The starting design was a three-helix minibinder of 69 residues, set against a largely helical surface of the alkyl hydroperoxide reductase AhpD from Nitrosomonas. Every structure and binding outcome described here was predicted from computed models of the complex, and none was measured.

Target sequence: MSQALSESTQLPSDLASAILFEIEQTFRGQVPNLFQAYAKYPPLLEASWNKFKSIMLAGKLRREVKEVMALLISHDNECKYCVAAHTAVLHEMRFNEEKIAGMLQNVLPPVFTEKEMALIKFARKANNDWHKISETNIKELFDLGIDESELLEAFGVMEMFIAFNRFADVMGIEIDF

Starting binder: QLTAYEEYRRLMASPEFRRRQRELMAEIRRAREAAGIVSEDELERGLFSRKELLRIAEFYRRMREEMAQ

This is the structural model for those sequences.
Amino acid sequence: MSQALSESTQLPSDLASAILFEIEQTFRGQVPNLFQAYAKYPPLLEASWNKFKSIMLAGKLRREVKEVMALLISHDNECKYCVAAHTAVLHEMRFNEEKIAGMLQNVLPPVFTEKEMALIKFARKANNDWHKISETNIKELFDLGIDESELLEAFGVMEMFIAFNRFADVMGIEIDF
Amino acid sequence: QLTAYEEYRRLMASPEFRRRQRELMAEIRRAREAAGIVSEDELERGLFSRKELLRIAEFYRRMREEMAQ
């Protein structure tokens, strides 16, 4: 009886602590305010962090490509928190202010391949104008050599940042970058 | 009622907890080396496997119970 109760009261809070430790290691000794807020409800912290790890910290697409997707989507959704966060990450990746300003205006620098540029534009359009994405548009992406998993990974970045953008704005998350 | 983050910060403030946590991390590192595991988790930046996270979670449970006494 007491052993079963001890085990049943452990999991959400104790796992949340282990996840927060992992986040702190990932962000150089800091737990971003976004994840501090998610920690108010541990199941959501776990789901949100696992998605971030799977999509942003792993996968086939270069991290830089996904960070640009995150920035542009967050800009279009008017999420100041996420714009600040991903601007800071891109600065660490040696994207200066001029390159970032250009990308916001749809000028992608030549460090990105044609395939990568198409994926960034796809993710942005899927956020802004999903009703206007046609079968022909998808076929054009495949004709560029983008495979289904790369397309889904880009889509995953878009849908994850829609969720982060809305959470950060609705919950009033203070910028900590 | 403390949030999970507030509980986490409370534990991290304890020198005894930090010392024991360093010991746990050393054990995990040695287990990885002994197994020849380059990366069991799918993440590149020294992230923990699911089994390791559960082991860390159990460690936090025990420490919380000890500190509540």

In the binder's first helix, Ala4 lay against target Ala39, and Glu7 hydrogen-bonded to target Ser13. Tyr5 met target Leu20, Val31 and Gln36, while Tyr8 covered target Ser17, Leu20, Phe21 and Glu24. The two tyrosines also formed hydrogen bonds, to Gln36 and Glu24 respectively. Gln21 and Met25 of the binder's second helix gathered around target Phe21, as did Phe48 of the following loop, which also lay against target Glu22 and bonded to it through the backbone. Along the third helix, binder Leu53, Ile56, Ala57, Tyr60 and Arg61 followed the target from Asp14 to Glu22, and Arg64 formed a salt bridge with target Asp14.

The first substitution, E42F in the binder's loop, had a neutral influence on predicted binding. Neither the glutamate nor the phenylalanine held a steady contact with the target. An aromatic ring generally helps when it has a surface to bury itself against, and this one apparently found none. The starting design remained the template, the best design so far and the parent of the next variant.

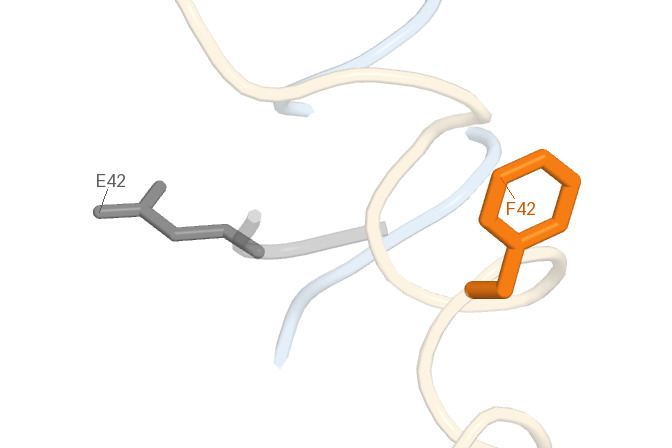
E42F, with the old binder laid onto the new pose, the old side chain gray and the new one orange; target residues, blue in these close-ups, are here too distant to appear. In every panel, a dashed line is a polar contact in that particular model; the text follows the consensus of the predictions, so the two can differ.

For Y8V, in the first helix, the predicted outcome was a loss of affinity. The tyrosine had reached across target Ser17, Leu20 and Phe21 and hydrogen-bonded to Glu24, whereas valine only grazed Ser17. Binder Ile56 picked up a contact with target Phe21, but Ala4 lost its contact with target Ala39. Valine was probably too short to replace the ring, and it had no hydroxyl to offer. Tyr8 stayed.

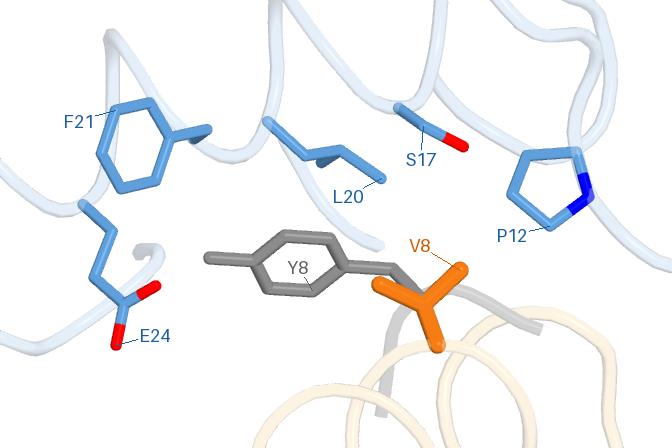
Y8V beside target Pro12, Ser17, Leu20, Phe21 and Glu24.

A variant combining Y60R, R61K and R64T was expected to bind far more weakly than the template. In the template's third helix, Tyr60 rested on target Ser17 and Ala18, and both arginines engaged target Asp14. The variant could not be placed on the target with confidence, so its contacts were unknown. Removing an aromatic ring along with a salt-bridging side chain was a plausible cause, although no single substitution could be blamed. None was kept.

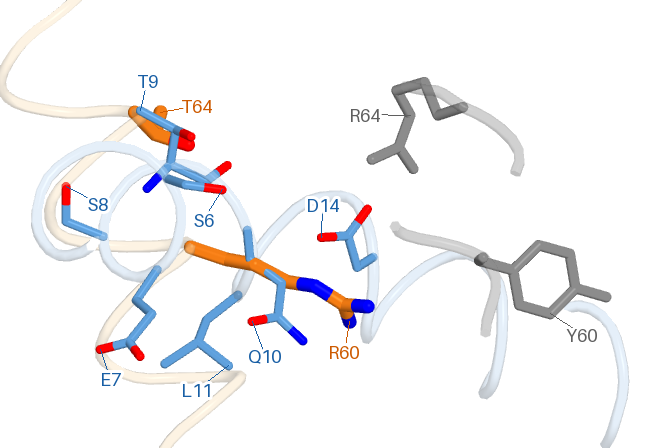
Y60R and R64T, with the variant laid onto the earlier pose, near target Ser6, Glu7, Ser8, Thr9, Gln10, Leu11 and Asp14.

Together, A57Y, E58Y and R61N in the same helix strongly disfavored binding in the prediction. Binder Ala57 had sat against target Asp14 and Leu15, and Arg61 against Asp14, while Glu58 had no steady partner. Again no reliable pose emerged. Alanine often lets two helices approach closely, so a tyrosine there may have crowded the interface, but the other changes could have mattered as much. The template was unchanged.

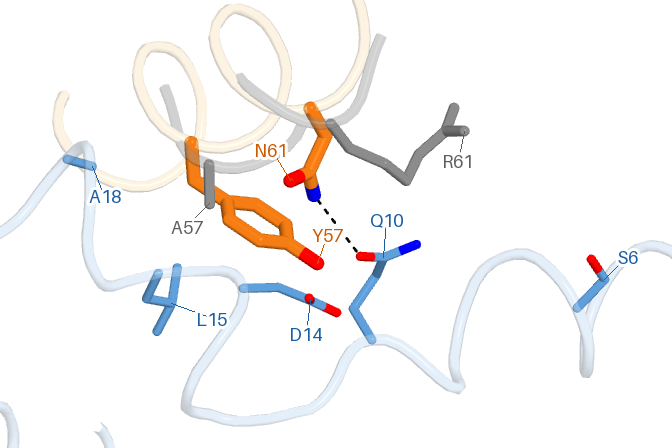
A57Y and R61N with target Ser6, Gln10, Asp14, Leu15 and Ala18.

For Q21L, in the second helix, the prediction was a gain of affinity. Both the old and the new side chain lay against target Phe21, and binder Met12 now joined them on that ring. Leucine is close to glutamine in size but has no polar amide to strip of water, which probably made it the better neighbor for an aromatic group. This variant became the template.

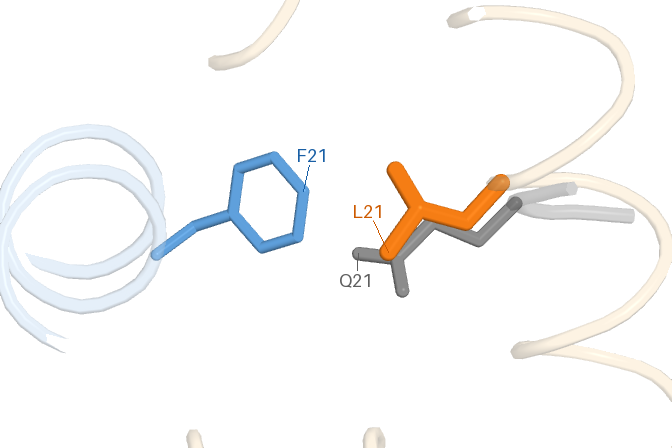
Q21L in the binder, next to target Phe21.

The variant carrying L21Q, S39P and E42L was expected to bind much more weakly than this new template. The restored glutamine still met target Phe21, and loop positions 39 and 42 had no steady target contact before or after. Binder Arg45 gained a hydrogen bond to the backbone of target Leu57, but Met12 left target Phe21 and Ala4 left target Ala39. Giving up the leucine probably explained part of the loss, while the share of the loop substitutions could not be separated. The template kept Leu21.

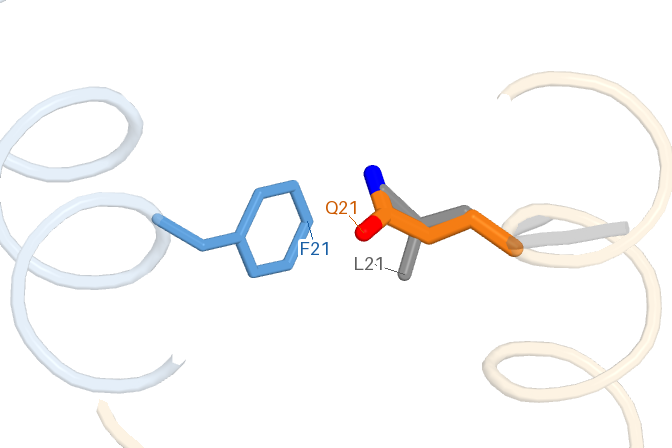
L21Q in the binder, next to target Phe21.

R45G, in the loop, was predicted to favor binding. In the template the arginine had no steady target contact, and the glycine only brushed target Lys53, Leu57 and Ala58. Glycine may have let the loop settle closer, or removed a positive charge from the vicinity of that lysine, but such light contacts did not establish a cause. Gly45 joined Leu21 in the template.

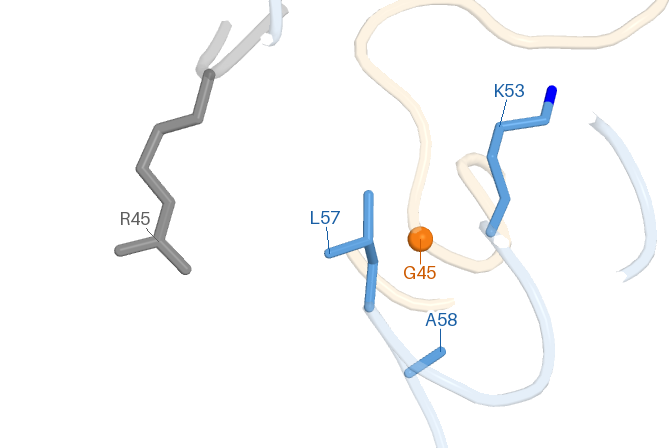
R45G, with the old binder laid onto the new pose, near target Lys53, Leu57 and Ala58.

With E7L, M12Q and E33R, the predicted outcome was essentially no change in affinity. Binder Glu7 no longer held a steady contact in this template, and leucine there just reached target Ser13. Met12 had rested on target Phe21, whereas glutamine only skimmed Phe21 and Glu24. Position 33, in the second helix, engaged nothing in either form. The effects were either small or offset one another, and the variant was set aside.

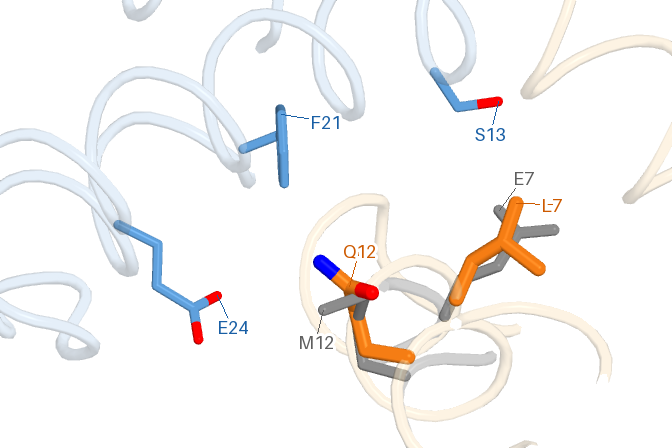
M12Q and E7L with target Ser13, Phe21 and Glu24.

The third-helix variant L54F, I56W and R64H was expected to bind far more weakly than the template. Phe54 settled against target Leu15, which the leucine had only grazed, and Trp56 spread over target Ser17, Ala18 and Phe21, where isoleucine had met Ala18 alone. His64, however, lost the salt bridge to target Asp14. Binder Tyr5 also lost its hydrogen bond to target Gln36, and Leu53 its contact with target Glu22. The added packing apparently could not pay for the lost interactions, or the larger rings shifted the fit. The template stood.

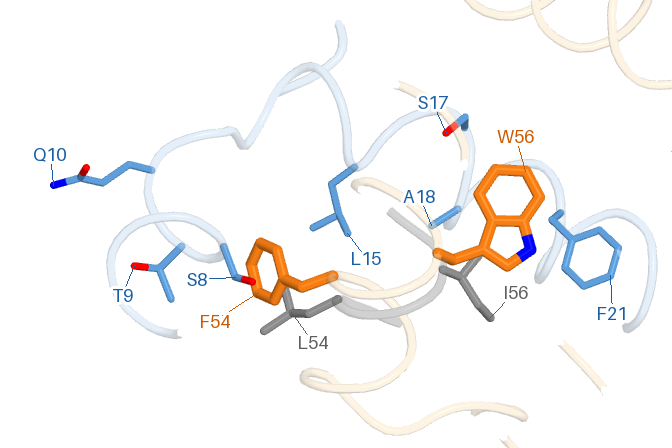
I56W and L54F among target Ser8, Thr9, Gln10, Leu15, Ser17, Ala18 and Phe21.

The combination of E7L, F17V and S39P favored binding in the model. Leu7 again touched target Ser13 lightly where glutamate had no steady partner. Position 17 in the second helix and position 39 in the loop made no steady contact before or after, and binder Met12 lost its hold on target Phe21. These contacts did not explain the gain. A change in the binder's own packing or loop stiffness was possible, but no substitution could be credited alone. All three entered the template.

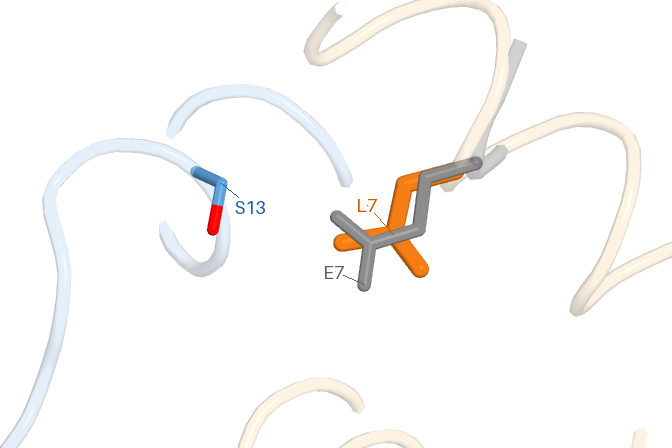
E7L beside target Ser13.

For F48M, R50V and L53V, spanning the end of the loop and the start of the third helix, the predicted outcome was lower affinity. Met48 preserved the phenylalanine's contacts with target Phe21 and Glu22 and added a backbone hydrogen bond to target Lys53. Val50 gave up the salt bridge that Arg50 made with target Glu46 in this template. Binder Leu53 had nestled against target Ala18 and Glu22, whereas valine only skimmed those two and target Leu15 and Lys53.

Other contacts moved too. Binder Leu47 traded its packing and backbone hydrogen bond with target Glu22 for contacts with target Lys53 and Leu57. Tyr8 stopped packing against target Glu24, and Arg61 gained a hydrogen bond to target Ser8. The missing charge pair and looser fit around Glu22 probably outweighed the additions, and the variant was dropped.

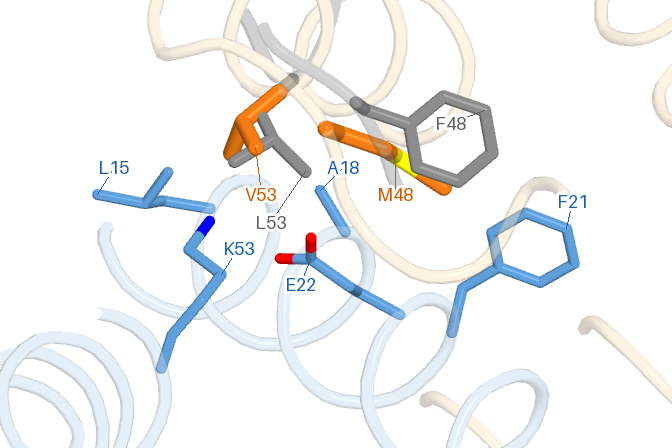
F48M and L53V with target Leu15, Ala18, Phe21, Glu22 and Lys53.

The Y5L variant was expected to bind about as tightly as the template. Leucine at this first-helix position kept the contacts with target Leu20 and Gln36, but lost the reach to Val31 and the hydrogen bond to Gln36. Nonpolar packing therefore seemed sufficient here, a reminder that a hydrogen bond in a model need not contribute much. With no advantage predicted, Tyr5 stayed.

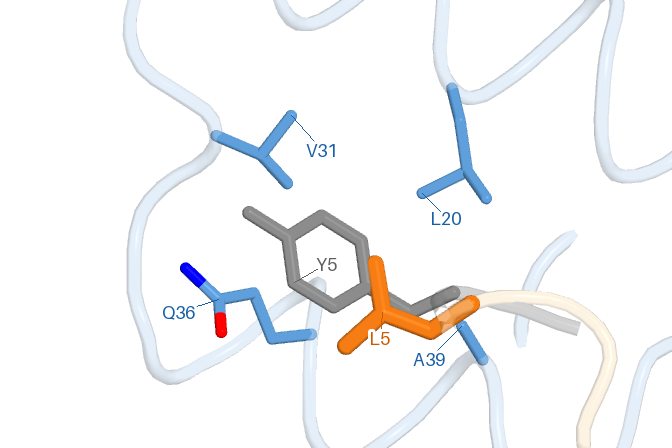
Y5L among target Leu20, Val31, Gln36 and Ala39.

G45R, which returned arginine to the loop, had a neutral influence on predicted binding. The glycine's light contacts with target Lys53, Leu57 and Ala58 disappeared. Binder Leu47 lost its backbone hydrogen bond to target Glu22 and its contact with Gln25, and Tyr8 no longer packed against target Glu24. The contacts did not explain why this cost so little. The earlier benefit of glycine may have depended on the surrounding sequence, which had since changed. The template retained Gly45.

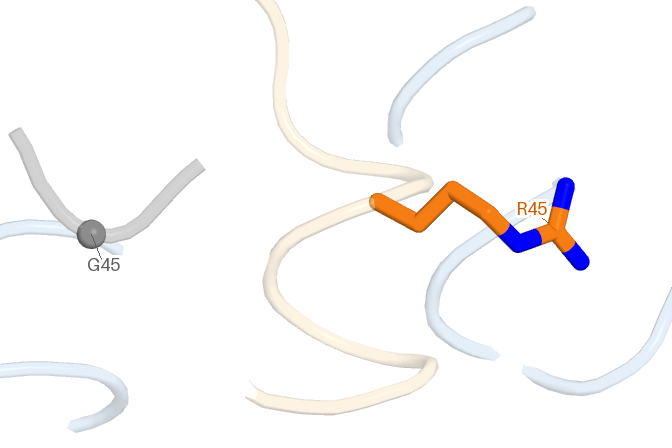
G45R, with the old binder laid onto the new pose and no target residue near enough to draw.

For E40D, also in the loop, the prediction was no appreciable change in affinity. The substitution shortened the side chain while keeping its charge, and neither version steadily engaged the target, so there was presumably little to disturb. Glu40 remained.

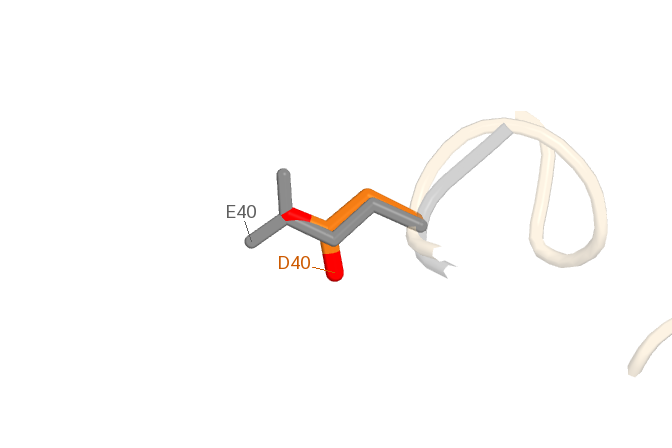
E40D, with no target residue close enough to appear.

The E44Q variant was expected to bind much as the template did. Glutamate and glutamine at this loop position both brushed target Lys53, Ser54 and Ala58. The negative charge apparently added little despite the nearby lysine, and Glu44 was kept.

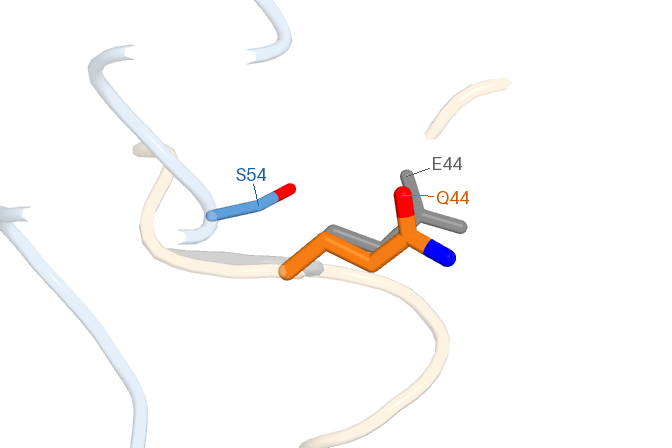
E44Q beside target Ser54.

The best design overall thus carried E7L, F17V, Q21L, S39P and R45G. It was predicted to bind far better than the starting design, and its interface was modeled with confidence.

Final binder: QLTAYELYRRLMASPEVRRRLRELMAEIRRAREAAGIVPEDELEGGLFSRKELLRIAEFYRRMREEMAQ

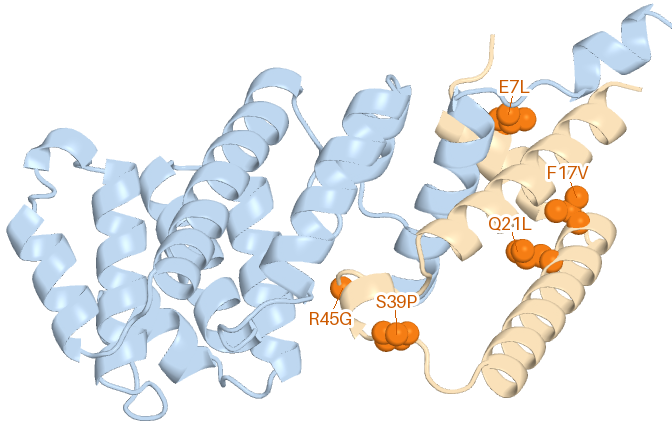
The whole final complex, with the target pale blue, the binder pale orange and the side chains that differ from the start as orange spheres.

Taken together, the predictions favored a binder that surrounded target Phe21 with nonpolar and aromatic side chains, here Tyr8, Leu21, Met25, Phe48 and Tyr60. Single substitutions gave the clearest lessons: binder position 8 preferred tyrosine to the short valine, position 21 preferred leucine to glutamine, and position 5 accepted tyrosine or leucine. In the loop, the backbone of Leu47 and Phe48 hydrogen-bonded to target Glu22, glycine at 45 helped in one setting but made little difference in another, and positions 40, 42 and 44 tolerated the single changes tried.

On the third helix, the predictions favored keeping aliphatic Leu53 and Ile56 against target Ala18, and small Ala57 against target Leu15. Arginines flanked this patch, with Arg50 paired to target Glu46, Arg64 paired to target Asp14, and Arg61 hydrogen-bonded to the backbone of target Glu7. The evidence here came only from combined substitutions, but every variant that altered this helix was predicted to bind more weakly. The changes to avoid were therefore crowding its face with large rings, trimming its packing side chains and removing its salt bridges.